The target is a plasmid stabilization system protein from Sulfurimonas, or possibly one domain of it. Its site is a helical surface that mixes hydrophobic, polar and positively charged side chains.

Target sequence: MRIVRSKKYTTSLQEIMKFISFDSKNRALGFRNQLDKQISNIVNMPYKCRKSIYFDDEDIRDLIYKGYTIVYKVDEEKSTITIAGIKKYKAEL

Starting antibody Fv: VH: QVQLQQSGAELMKPGASVKISCKATGYNIAFDYLAWVKQRPGHGLEWIGEIFPDYGSTNYNEKFKGKATFTADTSSNTAYMQLSSLTSEDSAVYYCARLDYLIITYAYWGQGTTLTVSS VL: DIQMTQTTSSLSASLGDRVTISCRASQDIGNYLNWYQQKPDGTVKLLIYYTSKLASGVPSRFSGSGSGTDYSLTISNLEQEDIATYFCQQQKSDTLTFGGGTKLEIK

Folding the sequences together gives this model.
């Protein structure tokens, strides 16, 4: 399976990294490098992450990383995982 | 498309001051880090420092504190570096560069401005 | 300040060759190491960031490697357009520093 990143994901990631960089540029780069590692690991177990709380679709999953939710969709017919977005994570209480 | 357009070559006398400009197109300078870099003939590159124009925050290389002053005019989308008390050691090419936030690296460079200080 | 050393100041090679340019940091820089190309006309271009990641639009014949204090840039299958000076640059500290550069000539 291959990973495809949407424009919505890339645009949101850029704003998040700009925000982190006001505190520390190296922390922003470290955040992205570890996030990319987490995303690349999705192909090993695509359904390990929970079903997305934002969509009623078993193929849409949420990866939680460092206070952010990465929403992705598994398309087994095309052997593609699409990273659809990234947003601030809110834990349910 | 991001472009950084620097002002033209300068010929200056020792003891004078000079102001080099870096005009941005394709993005708003107010919300991005912009750096200045010095290159003397036969020498490598020296990072002078950076500015974040919206906050007016600056970070100077200690070697250039008191020599370089960064400003920006967000209405003209232009950053400036002033060099004071010029000496022959200030003769160099000066670059401006913009940070790419996806990779946290200065990826976009101006064409350079040549400063010659001679008596 | 973190000192960056490129012990080879100039290098001659033939078209189609593979060359490696070395860079050493005065302390561990945690892979926060970039490579820049400066063409003879003065144009500066980012090639590699974070040790090994290829910048946008850079040909795959460029690659980077290393860790700790020791880093290298490799250019495979040299082309005429690769005539330039190559600089390493660390961003581990808030004060960015560059290596002295390695001038590459095609003989």
């Amino acid at each position: 399976m291959r990973i495809v990143r949407s424009k919505k994901y890339t645009t949101s990631l850029q704003e998040i990294m700009k925000f982190i960089s006001f505190d520390s540029k190296n922390r922003a780069l470290g955040f992205r490098n570890q996030l990319d590692k987490q995303i690349s690991n999705i192909v090993n177990m695509p359904y390990k992450c929970r079903k997305s709380i934002y969509f009623d679709d078993e193929d849409i999953r949420d990866l939680i990383y460092k206070g952010y939710t990465i929403v992705y969709k598994v398309d087994e017919e095309k052997s593609t995982i699409t990273i659809a977005g990234i947003k601030k994570y809110k834990a349910e209480l | 498309q991001v472009q950084l357009q620097q002002s033209g070559a300068e010929l200056m006398k020792p003891g004078a001051s000079v102001k080099i400009s870096c005009k941005a197109t394709g993005y708003n300078i107010a919300f991005d880090y912009l750096a200045w870099v010095k290159q003397r003939p036969g020498h490598g590159l020296e990072w002078i420092g950076e500015i974040f124009p919206d906050y007016g925050s600056t970070n100077y290389n200690e070697k250039f504190k008191g020599k370089a002053t960064f400003t920006a005019d967000t209405s003209s989308n232009t950053a400036y570096m002033q060099l004071s008390s010029l000496t022959s050691e200030d003769s160099a090419v000066y670059y401006c560069a913009r940070l790419d936030y996806l990779i946290i690296t200065y990826a976009y460079w101006g064409q350079g401005t040549t400063l010659t200080v001679s008596s | 300040d973190i000192q960056m050393t490129q012990t080879t100041s100039s290098l001659s090679a033939s078209l189609g060759d593979r060359v490696t340019i070395s860079c050493r940091a005065s302390q561990d820089i945690g892979n926060y190491l970039n490579w820049y190309q400066q063409k003879p006309d003065g144009t500066v271009k980012l090639l590699i960031y974070y040790t090994s990641k290829l910048a946008s639009g850079v040909p795959s014949r460029f690659s980077g490697s290393g860790s700790g204090t020791d880093y290298s840039l490799t250019i495979s299958n040299l082309e005429q357009e690769d005539i330039a000076t190559y600089f390493c640059q660390q961003q581990k500290s808030d004060t960015l520093t560059f290596g002295g550069g390695t001038k590459l000539e095609i003989k």

Every structure and every verdict on binding here comes from a computed prediction, with nothing measured. Antibody residues carry H: or L: for the heavy or light chain, target residues have no prefix, and numbering is sequential along each chain.

## Candidate 1

Problem: What does L:Gln91Ser do in CDR-L3?

Solution: The prediction is essentially unchanged, and the starting design remains the running best. Glutamine hydrogen-bonds to target Asn26 through its backbone, while serine only grazes that residue, so the bond appears to contribute little.

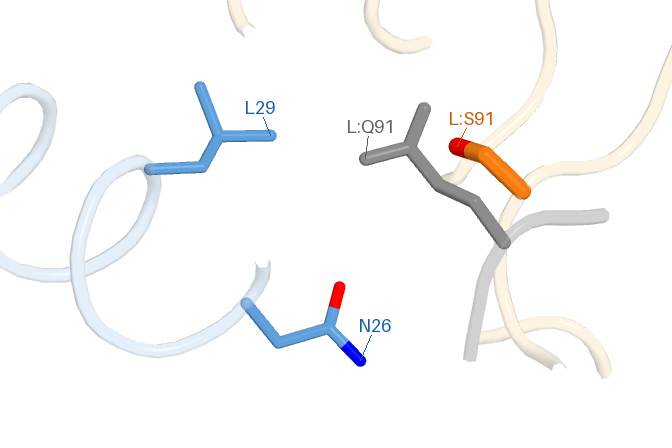
L:Gln91Ser beside Asn26 and Leu29, with the old side chain gray, the new one orange and target residues blue. Each close-up shows one of several predicted models, with close polar atoms joined by dashes; the text goes by what most predictions agree on, which may be fewer bonds.

## Candidate 2

Problem: How does L:Tyr50Ser fare in CDR-L2?

Solution: It brings a predicted gain and is carried forward. Tyrosine lies against target Leu29 and Asn33, whereas the small serine just brushes Leu29. This reduced contact does not by itself explain the improvement.

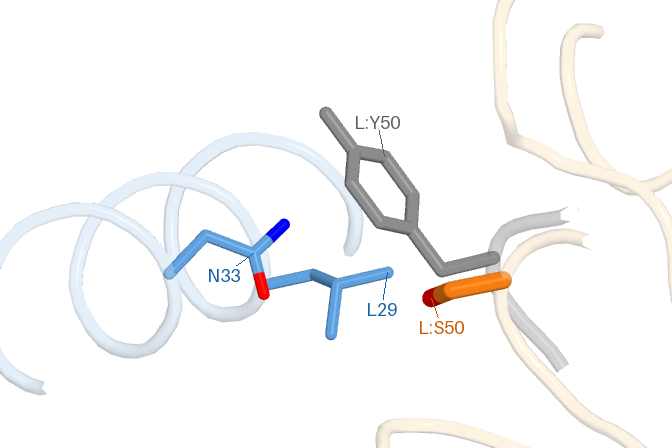
L:Tyr50Ser with target Leu29 and Asn33.

## Candidate 3

Problem: What follows from H:Ile29Val in CDR-H1?

Solution: Predicted binding holds level, and the mutation is not kept. Neither side chain makes lasting contact with the target, which may be why trimming one carbon matters so little.

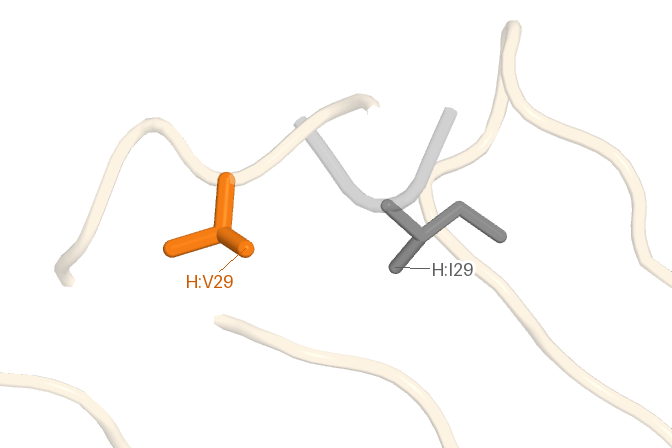
H:Ile29Val, with the old binder laid onto the new pose and no target residue near enough to draw.

## Candidate 4

Problem: What happens with H:Ile104Thr in CDR-H3?

Solution: A large predicted loss follows, so isoleucine stays. It nestles among target Met17, Lys25, Ala28 and Leu29, while the threonine variant cannot be placed reliably. A smaller side chain bearing a hydroxyl probably suits this mostly hydrophobic patch poorly.

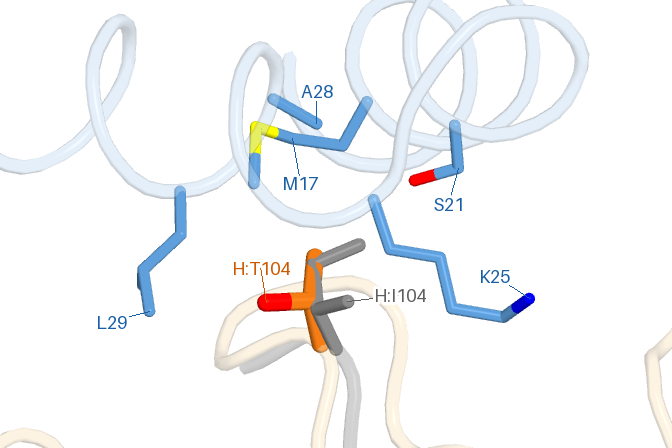
H:Ile104Thr among target Met17, Lys25, Ala28 and Leu29.

## Candidate 5

Problem: How do H:Ile104Phe and L:Tyr32Leu perform together?

Solution: The pair suffers a large predicted loss and is dropped, with no dependable model of the complex. Phenylalanine may be too bulky for the patch that isoleucine fills, and leucine removes the CDR-L1 ring resting on target Asn26 and Leu29. Neither mutation can be singled out as the cause.

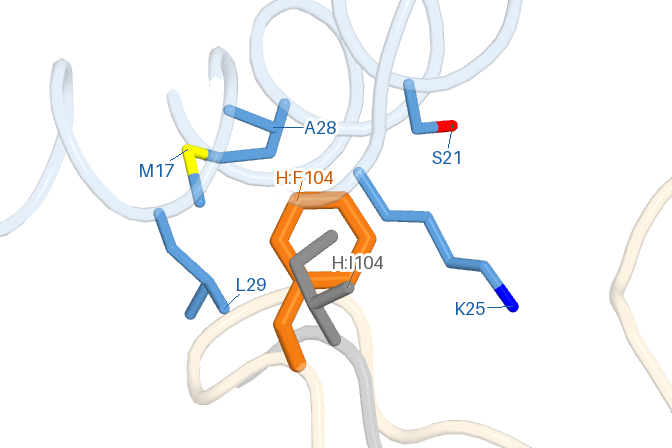
H:Ile104Phe near target Met17, Lys25, Ala28 and Leu29.

## Candidate 6

Problem: What is the effect of H:Tyr101Asn in CDR-H3?

Solution: The predicted loss is large, and the running best stands. Tyrosine lies against target Lys18 and Ser21; with asparagine, the antibody's placement becomes uncertain. A short amide probably cannot replace the broad surface that a ring offers to lysine's long side chain.

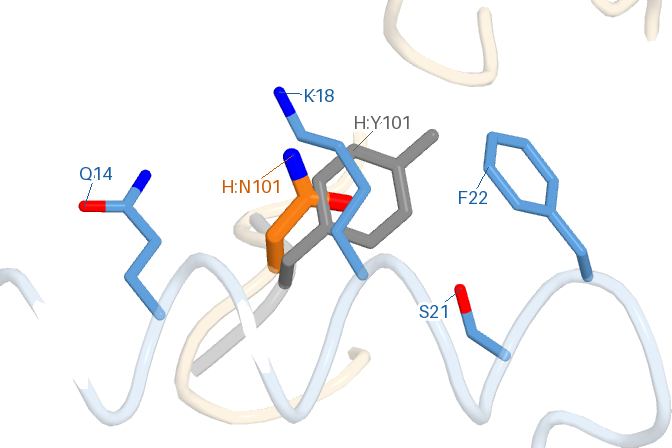
H:Tyr101Asn beside target Gln14, Lys18, Ser21 and Phe22.

## Candidate 7

Problem: What comes of combining H:Arg98Pro with L:Ser50Ile?

Solution: They produce a large predicted loss, and neither is retained. The arginine in CDR-H3 only skims target Gln14, as the serine does Leu29, yet the variant has no trustworthy bound arrangement. Proline might distort the base of the loop, or isoleucine might fit badly, but such light contacts do not settle the matter.

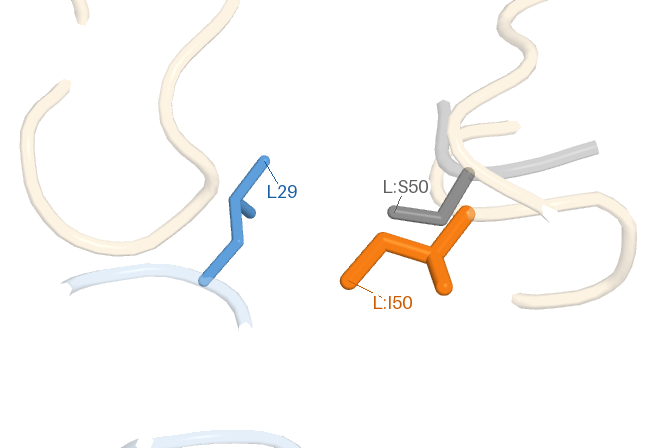
L:Ser50Ile next to target Leu29.

## Candidate 8

Problem: Where does H:Leu102Pro in CDR-H3 lead?

Solution: It leads to a large predicted loss and is discarded. Leucine fits against target Thr10, Leu13 and Gln14, and its backbone hydrogen-bonds to Arg32. The proline variant has no clear position on the target. Proline restricts the backbone, lacks an amide hydrogen and has less reach, so it could upset both kinds of contact.

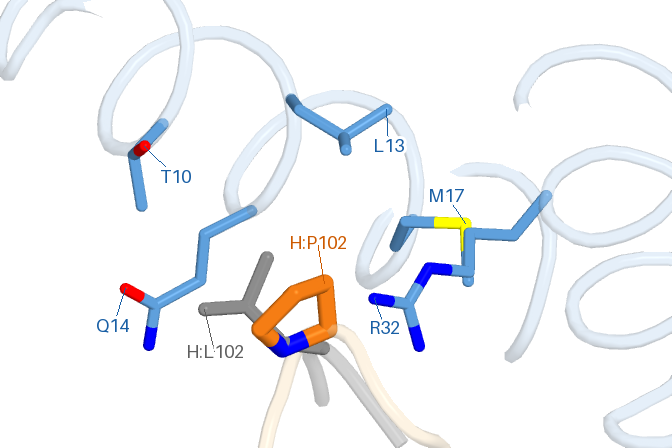
H:Leu102Pro with target Thr10, Leu13, Gln14 and Arg32.

## Candidate 9

Problem: What if H:Tyr101Asn is paired with L:Ser50Ile?

Solution: The result is a large predicted loss, leaving the running best intact. The ring against target Lys18 and Ser21 is gone, the serine near Leu29 is enlarged, and the modelled complex is unreliable. H:Tyr101Asn alone already causes a large loss, so this says little about the isoleucine.

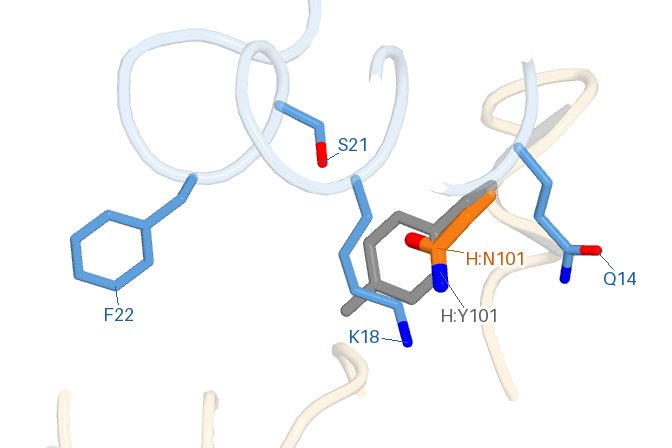
H:Tyr101Asn facing target Gln14, Lys18, Ser21 and Phe22.

## Candidate 10

Problem: How does the design respond to H:Tyr101Gly plus L:Lys53Leu?

Solution: It takes a large predicted loss, and both mutations are set aside. Glycine leaves no side chain to meet target Lys18 and Ser21, while leucine's side chain cannot replace the CDR-L2 lysine's hydrogen bond to Asn33. No convincing complex emerges, and either mutation or both could be responsible.

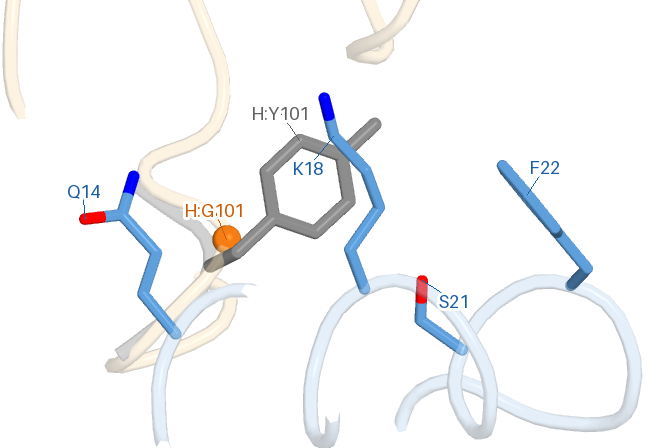
H:Tyr101Gly near target Lys18 and Ser21, with the variant laid onto the earlier design's pose.

## Candidate 11

Problem: What does H:Tyr101Trp bring?

Solution: A large predicted loss keeps tyrosine in the running best. Tryptophan is also aromatic, but the variant's position is too uncertain to show contacts with target Lys18 and Ser21. Taken with the smaller replacements, this suggests that tyrosine's particular size and shape, and perhaps its hydroxyl, matter here.

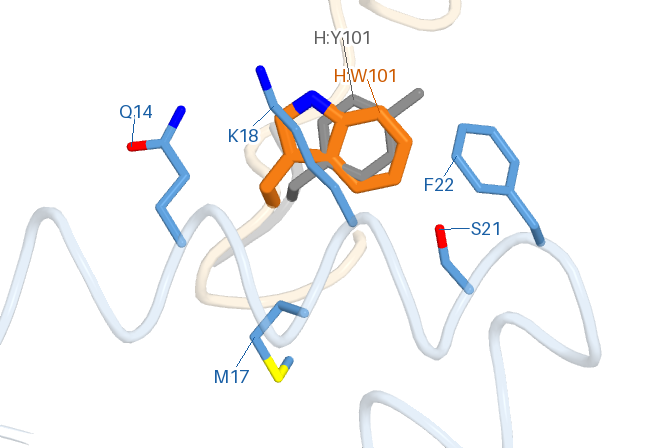
H:Tyr101Trp among target Met17, Lys18, Ser21 and Phe22.

## Candidate 12

Problem: How does H:Phe52Val play out in CDR-H2?

Solution: With a large predicted gain, it becomes the running best. Valine contacts target Phe22, as phenylalanine does. Meanwhile H:Tyr33 picks up a hydrogen bond to the backbone of Ser21 and packing against Ser21 and Phe22, while H:Tyr101 loses its Ser21 contact. The smaller hydrophobic side chain may let CDR-H1 settle more closely against the helix.

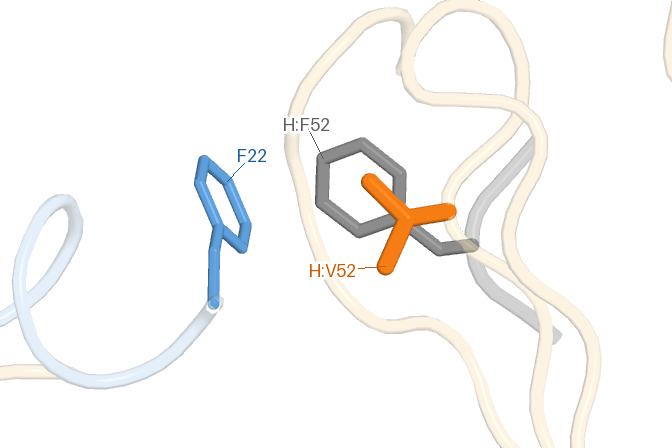
H:Phe52Val beside target Phe22.

## Candidate 13

Problem: What do H:Phe31Asp and H:Ile103Thr do jointly?

Solution: They earn a predicted gain, and both join the running best. In CDR-H1, aspartate keeps the backbone hydrogen bond to target Lys18 and adds a salt bridge to it, alongside that of H:Asp32. In CDR-H3, threonine is as marginal against Leu29 and Arg32 as isoleucine. The added charge pairing is a plausible reason, but neither mutation is tested alone.

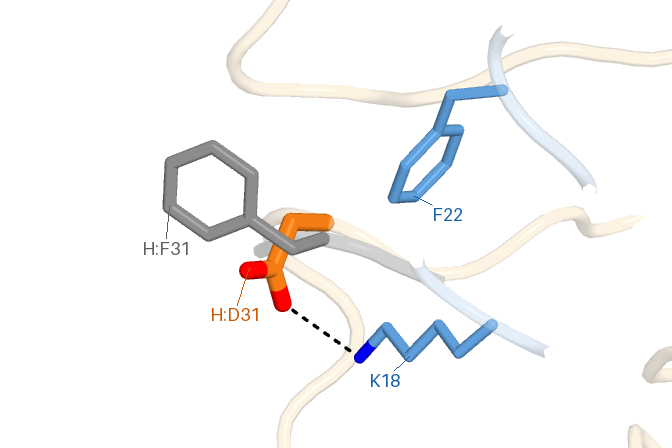
H:Phe31Asp with target Lys18 and Phe22.

## Candidate 14

Problem: What results from L:Tyr32Phe together with L:Ser50Tyr?

Solution: The prediction is roughly a tie, so neither is adopted. Phenylalanine preserves the packing against target Asn26 and Leu29. The restored L:Tyr50 again meets Leu29 and Asn33, and L:Tyr49 now reaches Leu29, but L:Lys53 loses its hydrogen bond to Asn33. These changes may offset one another.

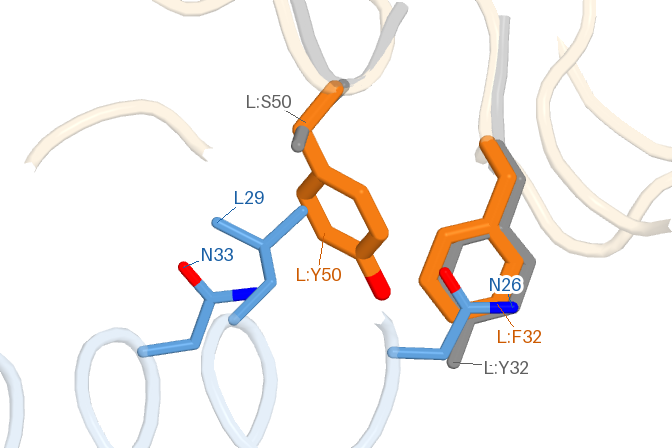
L:Tyr32Phe and L:Ser50Tyr around target Asn26, Leu29 and Asn33.

## Candidate 15

Problem: How does H:Ile104Thr fare in the present running best?

Solution: It again gives a large predicted loss and is rejected. Isoleucine still sits among target Met17, Lys25, Ala28 and Leu29, and threonine leaves the bound arrangement in doubt. The mutations adopted elsewhere apparently cannot make up for weaker hydrophobic packing here.

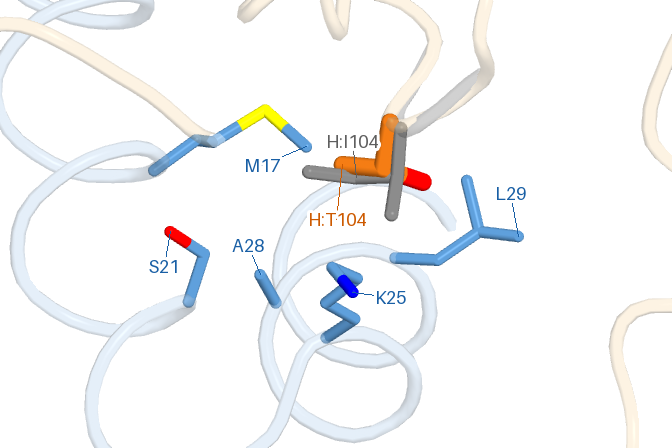
H:Ile104Thr near target Met17, Lys25, Ala28 and Leu29, with the variant laid onto the earlier design's pose.

## The final design

The overall best is candidate 13, which carries H:Phe31Asp, H:Phe52Val, H:Ile103Thr and L:Tyr50Ser. It shows a large predicted gain over the start, and its interface is modelled with confidence.

Final sequence: VH: QVQLQQSGAELMKPGASVKISCKATGYNIADDYLAWVKQRPGHGLEWIGEIVPDYGSTNYNEKFKGKATFTADTSSNTAYMQLSSLTSEDSAVYYCARLDYLTITYAYWGQGTTLTVSS VL: DIQMTQTTSSLSASLGDRVTISCRASQDIGNYLNWYQQKPDGTVKLLIYSTSKLASGVPSRFSGSGSGTDYSLTISNLEQEDIATYFCQQQKSDTLTFGGGTKLEIK

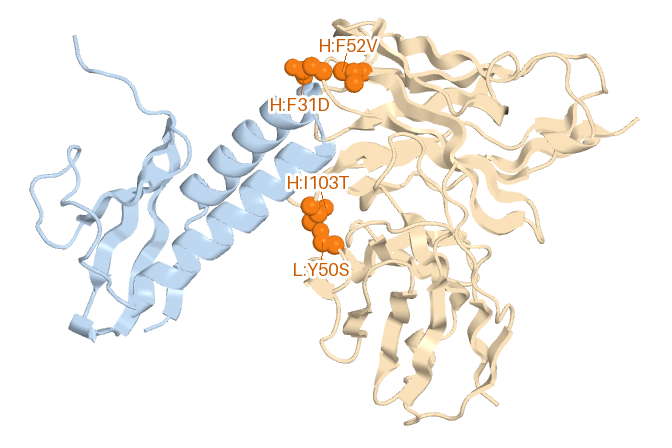
The whole final complex, with the target pale blue, the binder pale orange and side chains that differ from the start as orange spheres.

## What does this target want from a binder?

The predictions favor an interface anchored by CDR-H3: tyrosine at H:101 against target Lys18 and Ser21 (both contacted in the final model), leucine at H:102 against Thr10, Leu13 and Gln14, and isoleucine at H:104 in the patch formed by Met17, Lys25, Ala28 and Leu29.

Around that core, the favored design offers acidic partners to the target's lysines, with H:Asp31 and H:Asp32 at Lys18 and H:Glu50 at Lys25, although none is tested separately. Compact, hydrophobic valine is preferred to phenylalanine at H:52 beside target Phe22, where H:Tyr33 and H:Tyr55 also pack. The light chain appears more flexible in its needs: serine is favored at L:50, but tyrosine does about as well when paired with L:Phe32.

The predictions argue against shrinking or enlarging H:Tyr101, placing proline at H:102, or putting polar threonine at H:104. H:Ile104Phe and H:Arg98Pro also call for caution, as do L:Tyr32Leu, L:Ser50Ile and L:Lys53Leu, though each is seen only alongside another mutation.